User: How does a small helical binder grip a surface where leucines and tyrosines lie among charged side chains? The target is an ECF-subfamily RNA polymerase sigma-70 factor from Actinomycetes, possibly just one domain of it.

Target sequence: MRYVAGVEKALAELESLDLDPYHLYHATRAELLGALGRGDEAREADQRALRLTTNPAEQALLEQRLRP

Starting 77-residue minibinder: SRRIRIIKKLTLALKRILRTLRRQLRALRKAGASPAAIRHVKYRIHFNKAFHRGAILGAGGSEEEEEEEEAALEAEN

The predicted pose of the binder on its target:
């Protein structure tokens, strides 16, 4: 319970920052969503990060995380 | 200045994520968790360090300062 509450607080803090155009925000959000067991939302966030980044090393990391 | 403040808040969230993952790794090792479970948490640590390093450096932090912070966190283990 305490771990989950800490993650929910961190997610809410990130979402309040209006960082939607930044791929780093979406990748961070995906990590937090996965920790909460919200896997479909985590995959969507990683897909957004992948669409926003042009860095091949970041693309490779995201593609690996998005593997079924 | 506003952009820097926003990036600092994101950096704090990233440090919190890394701290949580490192605690999980220690707990899994203490509990004798499977090698696959340990590899998974180590991969999450690696991913978050590699993916987010550019944002931390771009926010006005130096590579040396970030390495010193990482070393201090590692030494706490």
């Amino acid at each position: 319970m305490r771990y989950v509450a800490g993650v929910e607080k961190a997610l809410a803090e990130l979402e309040s920052l209006d960082l939607d155009p930044y791929h780093l925000y979406h990748a961070t959000r995906a990590e937090l969503l996965g920790a909460l067991g919200r896997g479909d939302e985590a995959r969507e966030a990683d897909q957004r990060a992948l669409r926003l980044t042009t860095n091949p090393a970041e693309q490779a990391l995201l593609e690996q995380r998005l593997r079924p | 200045s506003r952009r820097i403040r926003i990036i600092k808040k994101l950096t704090l969230a990233l440090k919190r994520i890394l701290r949580t993952l490192r605690r999980q790794l220690r707990a899994l090792r203490k509990a004798g968790a499977s090698p696959a479970a340990i590899r998974h948490v180590k991969y999450r640590i690696h991913f978050n360090k590699a993916f987010h390093r550019g944002a931390i450096l771009g926010a006005g932090g130096s590579e040396e300062e970030e390495e010193e912070e990482e070393a201090a966190l590692e030494a706490e283990n």

Expert: It has to cover nonpolar surface without burying charges that lack a partner. All structures and binding effects here are predictions from computed interfaces, and none is measured. Each round mutates the binder that is the running best and is judged against it.

User: Is the I17K variant predicted to strengthen or weaken binding?

Expert: It is predicted to weaken it, so the starting design stays. I17, in the binder's first helix, rests against target L32, whereas the lysine variant cannot be placed reliably. A charged tip is probably a poor partner for that leucine.

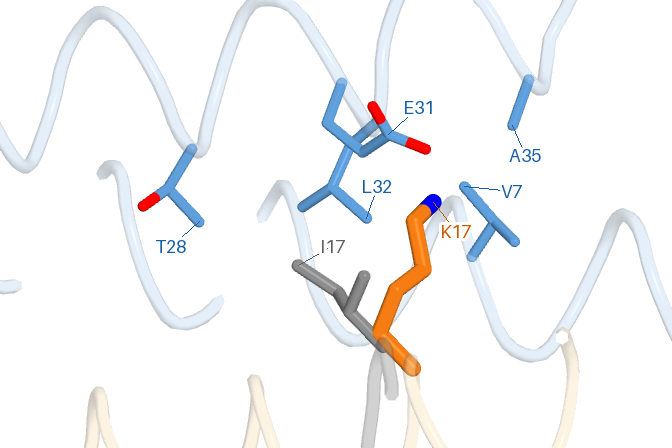
I17K overlaid on the earlier pose near target T28, E31 and L32, with the old side chain gray, the new one orange and target residues blue. Dashes in these pictures mark polar contacts in a single prediction; a bond that most other predictions lack is treated as absent in the text.

User: Would you expect I6Q to loosen the binder's hold?

Expert: No, the predicted hold tightens greatly, and I6Q is carried forward. Both side chains at this first-helix position lie against target L19. The gains appear nearby: binder R2 forms a salt bridge with target D18, and binder I7 and L10 meet target Y22. Removing isoleucine's branch near the backbone may let the helix settle better.

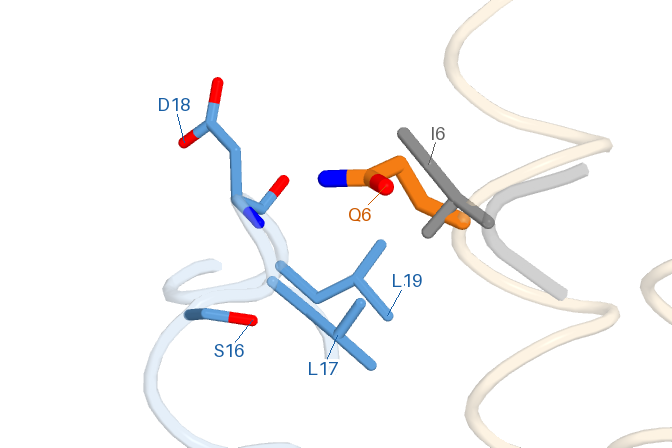
I6Q beside target L17, D18 and L19.

User: Estimate whether L10R improves, impairs or maintains binding.

Expert: It is expected to impair binding severely. Binder L10 reaches from the first helix into a cluster of target L19, Y22, L24, Y25 and T28. With arginine, no dependable bound arrangement emerges, plausibly because burying a charge in that largely nonpolar pocket is costly.

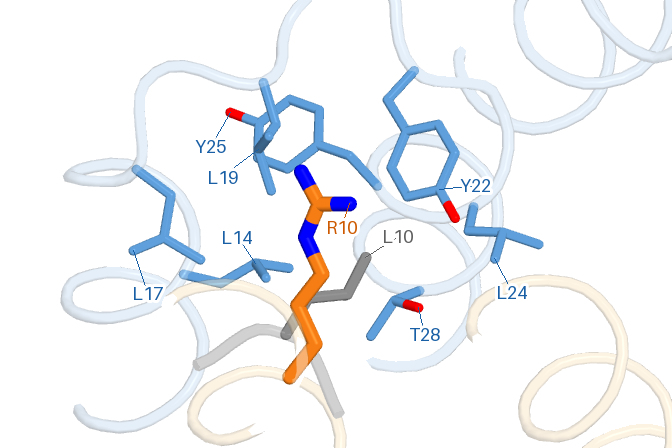
L10R superimposed on the earlier pose among target L19, Y22, L24 and Y25.

User: How is L21F predicted to bind compared with the running best?

Expert: Much more weakly, in the model. Either residue at this first-helix site only grazes target E31. Although binder F51 gains target H23, binder I7, Q24 and Y43 lose contacts with target Y22, Y3 and R65, respectively. The larger ring may disturb how the helices sit.

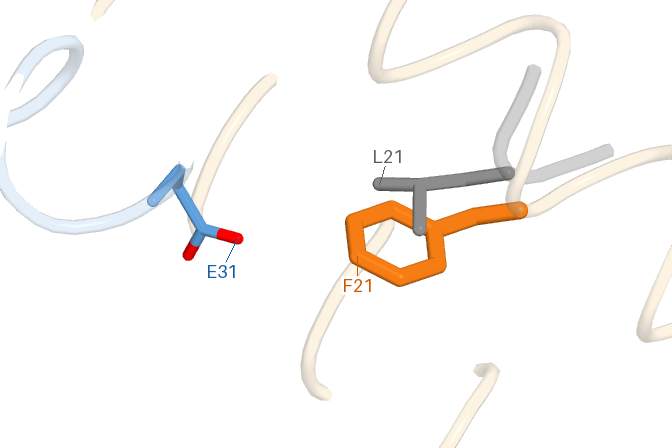
L21F near target E31.

User: True or false: I7R+R44W+G54M makes a weaker predicted binder.

Expert: True, predicted binding becomes far weaker. In the running best, first-helix I7 contacts target Y22, while second-helix R44 pairs with target E31 and G54 skims target Y22 and L24. The variant has no trustworthy placement. Losing a nonpolar contact, losing a salt bridge or adding bulk could each contribute.

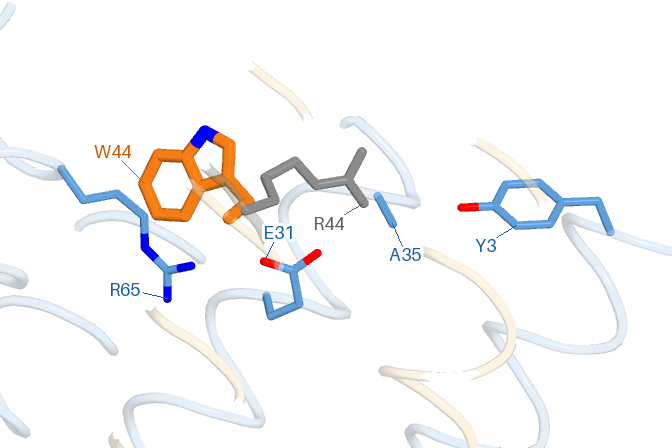
R44W laid onto the earlier pose near target Y3, E31 and R65.

User: Could F47D boost the predicted affinity?

Expert: No, computed binding stays about level, and F47 remains. This second-helix ring lies against target A27, L61, L62 and R65, whereas aspartate makes a salt bridge with that arginine. Binder Y43 loses its contacts, while binder I7 gains target L19 and F51 gains target R65. The gains seem to offset the losses.

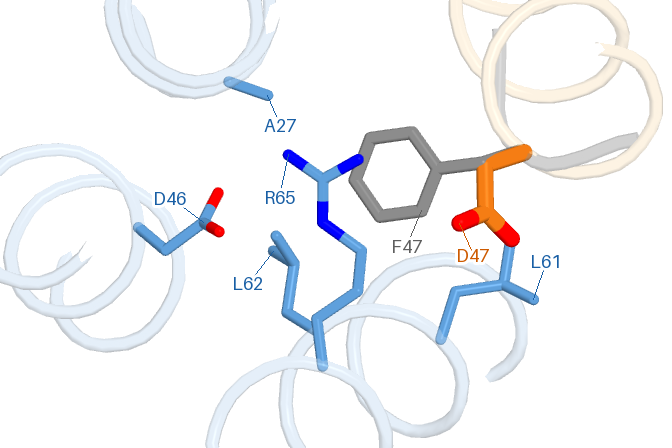
F47D among target A27, L61, L62 and R65.

User: Is R3I+Q6Y+L10M predicted to strengthen or weaken binding?

Expert: It is predicted to weaken it sharply. Along the binder's first helix, R3 brushes target D18 and L19, Q6 leans on target L19, and L10 fills its pocket. The new side chains' contacts are uncertain, and this round alone cannot single out a responsible mutation.

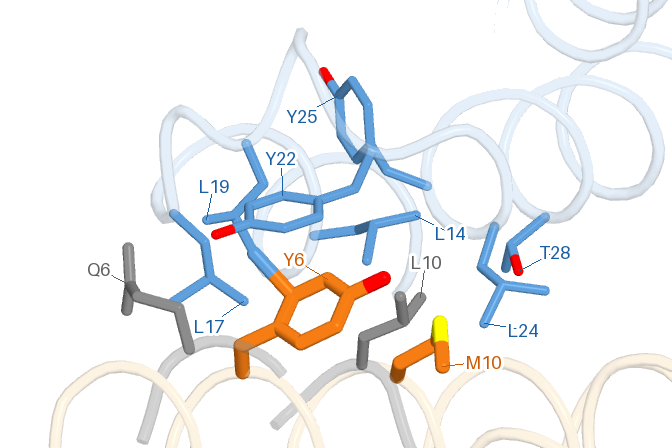
L10M and Q6Y near target L17, L19, Y22 and L24.

User: Would you expect L14E to loosen the hold?

Expert: Yes, the modelled hold loosens greatly. Binder L14, in the first helix, sits against target T28. Glutamate keeps that contact and adds a hydrogen bond to it, but binder I7 loses target Y22. The hydrogen bond probably cannot repay the cost of stripping water from a carboxylate.

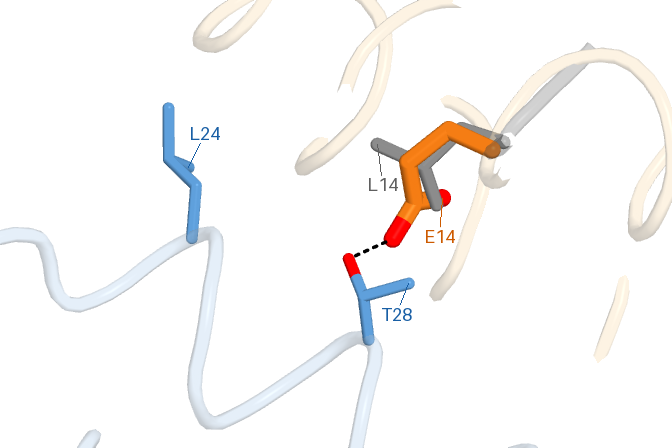
L14E beside target L24 and T28.

User: What is your estimate for Y43L: improved, impaired or maintained binding?

Expert: Predicted binding improves, and Y43L joins the running best. The second-helix tyrosine hydrogen-bonds to the backbone of target L61 and contacts target Q64 and R65, while leucine hardly reaches Q64. Binder I7, H46 and F47 gain target L19, L61 and Q64, respectively, though F47 loses target A27 and L62, and binder F51 loses target E58. The benefit may come from this repacking around a smaller side chain.

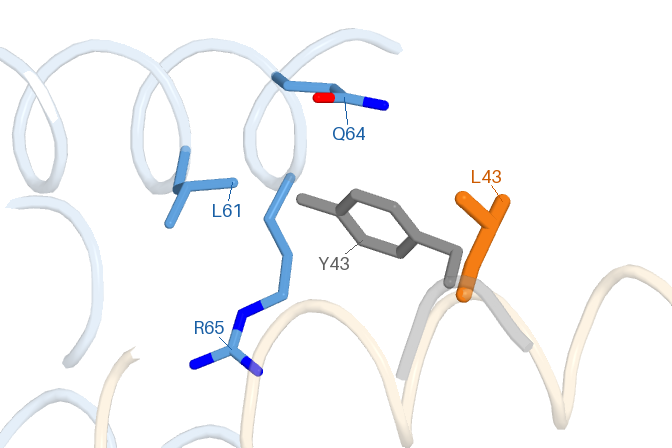
Y43L near target L61, Q64 and R65.

User: Describe the predicted binding of L10K compared with the running best.

Expert: It is predicted to bind far more weakly. Leucine nestles among target L19, Y22, L24, Y25 and T28, but the lysine variant finds no convincing fit. As with arginine, a long hydrocarbon stem apparently cannot make up for a charged end.

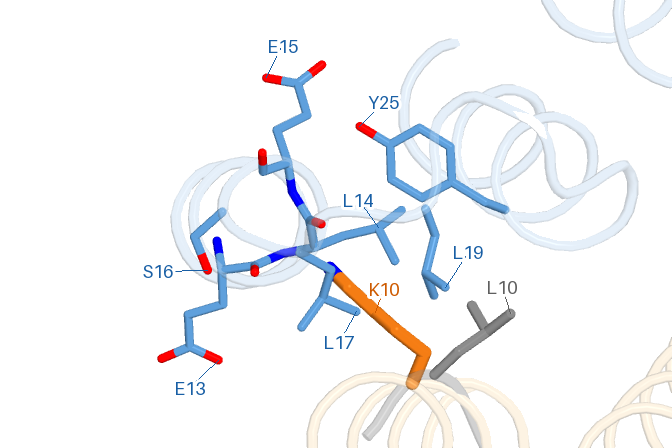
L10K overlaid on the earlier pose near target L14, L17, L19 and Y25.

User: True or false: A13I+G58D+E66V weakens predicted binding.

Expert: False, the model favors it, and all three mutations are carried forward. In the first helix, A13 has no steady partner, whereas isoleucine reaches target E13 and L14. In the second, G58 only skims target Y22, whereas aspartate lies against it and forms a hydrogen bond. Third-helix position 66 makes no lasting target contact either way. Binder R2 also packs against target D18, and L10 loses target Y25. The new contacts plausibly help, but no mutation is tested alone.

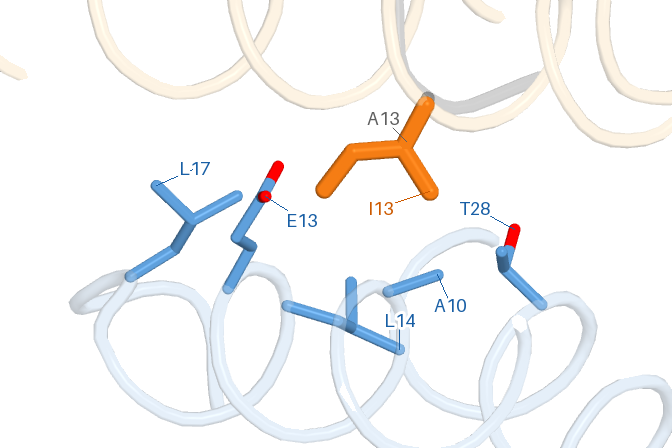
A13I near target A10, E13, L14 and L17.

User: Could G54R raise the predicted affinity?

Expert: No, it is expected to stay about level, so glycine remains. G54, in the second helix, scarcely meets target Y22, L24 and E58. Arginine lies along the latter two and forms a salt bridge with the glutamate. Immobilizing and partly dehydrating a flexible side chain may cancel that gain.

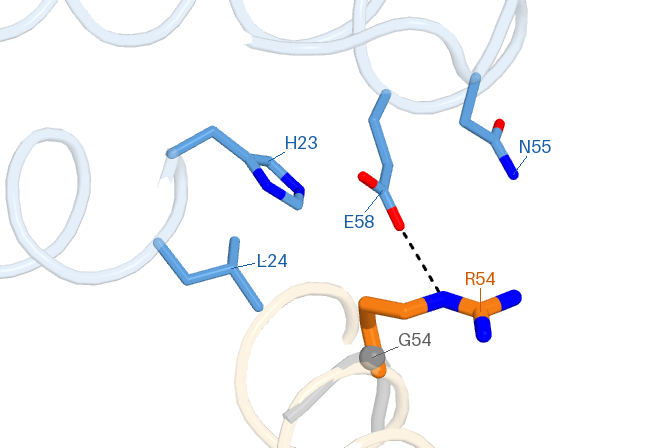
G54R beside target H23, L24 and E58.

User: Is Q6L+K30R+L43Q predicted to strengthen or weaken binding?

Expert: Neither; predicted binding stays about the same, and the set is not kept. Binder position 6 still contacts target L17 and L19, position 30 in the same helix has no steady partner, and position 43 still grazes target Q64. Binder R2 and H46 lose packing with target D18 and L61, respectively. Unless opposing effects cancel, polarity seems to matter little at positions 6 and 43.

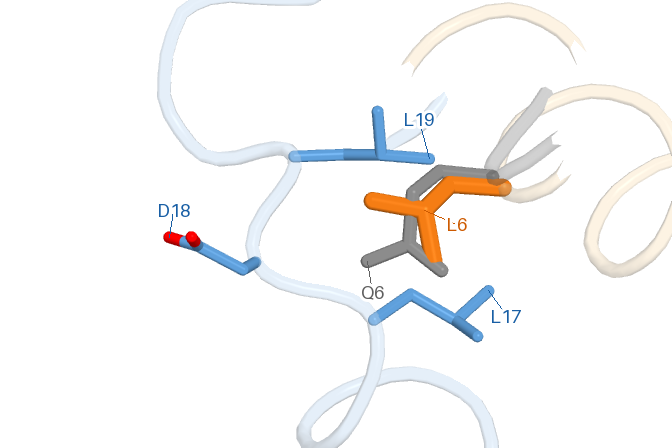
Q6L beside target L17, D18 and L19.

User: Would you expect Q24V+R44N+F51M to loosen the hold?

Expert: Yes, the predicted hold is much looser. In the first helix, valine keeps Q24's contact with target Y3 but not its hydrogen bond. In the second, asparagine gives up R44's salt bridge to target E31, and methionine keeps only target L24, where F51 also covers target A27 and L62. Binder H46 and F47 lose target L61 and Q64, respectively. Any of these losses could matter.

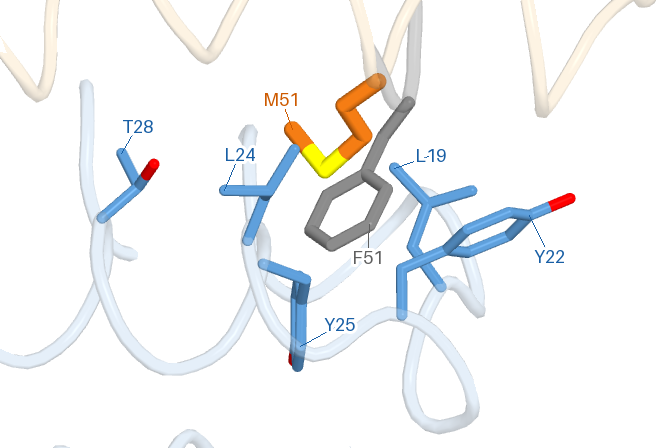
F51M near target Y22, L24 and T28, with the old binder laid onto the new pose.

User: Estimate whether D58E improves, impairs or maintains binding.

Expert: It is expected to roughly maintain it, and binder D58 stays. Glutamate still rests on target Y22 but lacks aspartate's hydrogen bond, which suggests that this bond contributes little.

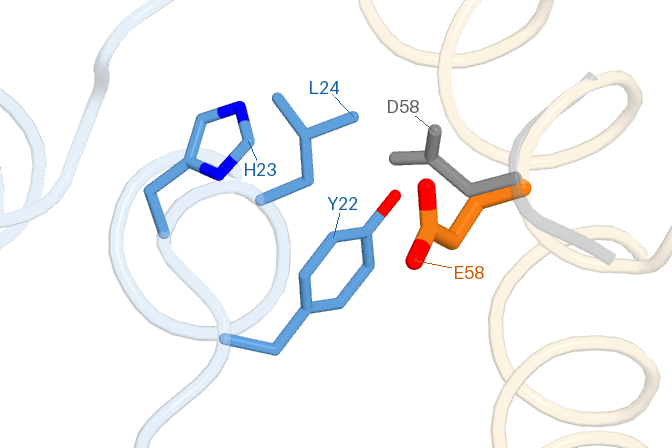
D58E near target Y22, H23 and L24.

User: How does the modelled binding of L21V compare with the running best?

Expert: It is predicted to be far weaker. Leucine only brushes target E31, and valine has no steady partner, so direct contacts do not explain the drop. Binder I7 and L10 lose target Y22 as binder R3 gains it, and L10 trades target T28 for target L14 and L17. Since phenylalanine also fares poorly, leucine's shape may help position the first helix.

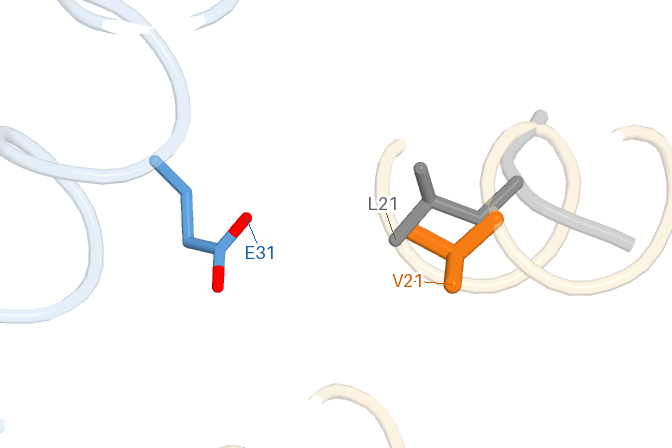
L21V near target E31.

User: True or false: L10M alone makes a weaker predicted binder.

Expert: False; computed binding barely shifts, and leucine stays. Both residues contact target L19, Y22 and L24, with methionine exchanging target T28 for target L14 and Y25. The pocket seems to accept another uncharged side chain of similar size. The setback with R3I+Q6Y+L10M may therefore reflect the other mutations or their combination, although the running best has since changed.

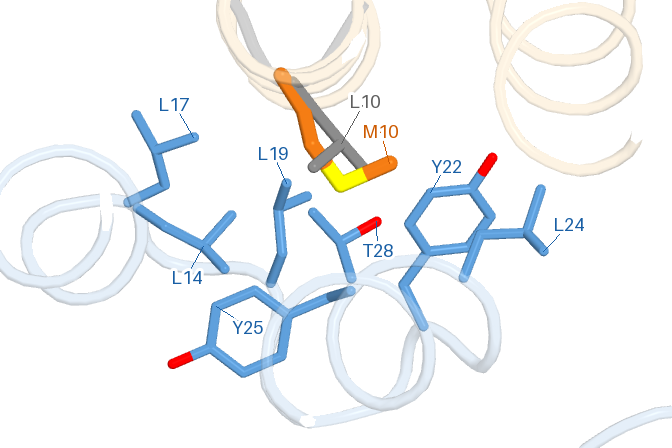
L10M among target L14, L19, Y22, L24 and Y25.

User: Could I7V boost predicted binding?

Expert: No, it stays about level in the model, so I7 is retained. Isoleucine spans target L19 and Y22 from the first helix, while the shorter valine reaches only the tyrosine. That remaining contact may be enough.

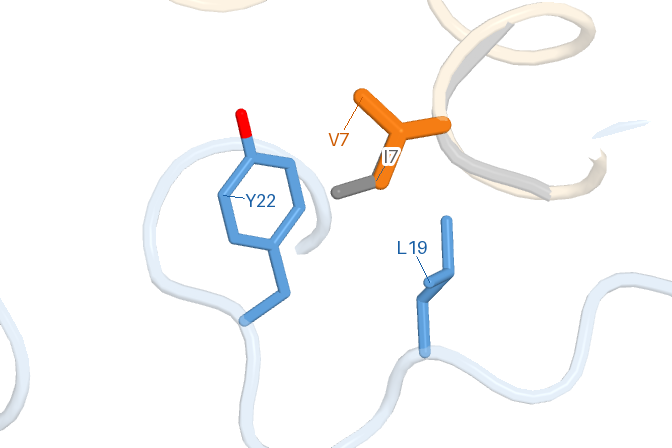
I7V beside target L19 and Y22.

User: Is R16Q predicted to strengthen or weaken binding?

Expert: Neither; predicted binding is much the same, and R16 remains. This first-helix arginine forms a salt bridge with target E13, whereas glutamine has no persistent contact. Competition from water may leave that ion pair with little net value.

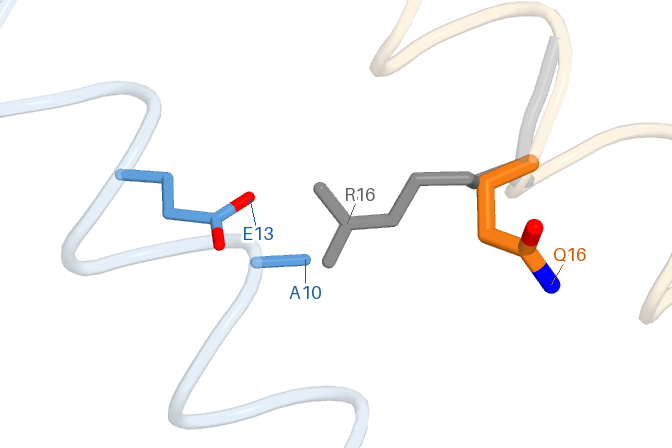
R16Q near target A10 and E13.

User: Which design comes out best overall?

Expert: The one carrying I6Q+A13I+Y43L+G58D+E66V, which is predicted to bind far better than the start and has a confidently modelled interface.

Its sequence: SRRIRQIKKLTLILKRILRTLRRQLRALRKAGASPAAIRHVKLRIHFNKAFHRGAILDAGGSEEEVEEEEAALEAEN

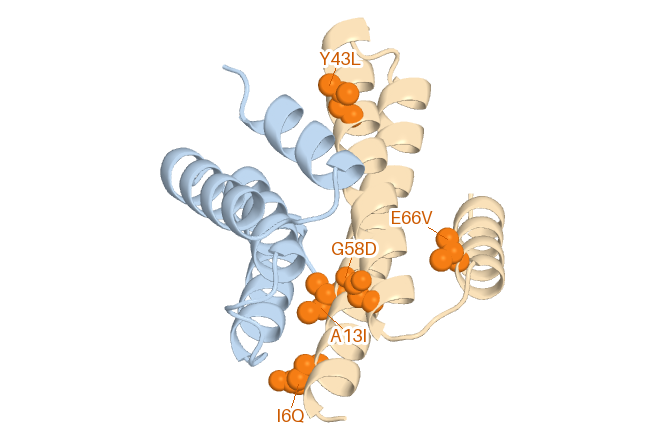
The whole final complex, with the target pale blue, the binder pale orange and side chains that differ from the start as orange spheres.

User: What does this target want from a binder?

Expert: The predictions favor a nonpolar face on the first helix. At its center, binder position 10 suits leucine or methionine against target L19, Y22 and L24. Around it, isoleucine or valine at 7 meets target Y22, I13 meets target L14, binder L14 meets target T28, and I17 meets target L32. Position 6 favors glutamine over isoleucine, with leucine apparently tolerated, and position 21 favors leucine despite hardly touching the target.

On the second helix, the predictions prefer leucine to tyrosine at 43, and accept phenylalanine or aspartate at 47 and either acidic residue at 58. They also support keeping F51 over target L24, A27 and L62, R44 paired with target E31, and first-helix Q24 bonded to target Y3, although these are only tested in combinations.

The changes they most clearly disfavor are a positive charge at binder position 10 or 17, a negative one at 14, and phenylalanine or valine at 21. Adding a salt bridge at 54 or removing one at 16 changes predicted binding little, so preserving the nonpolar face and its seating takes priority.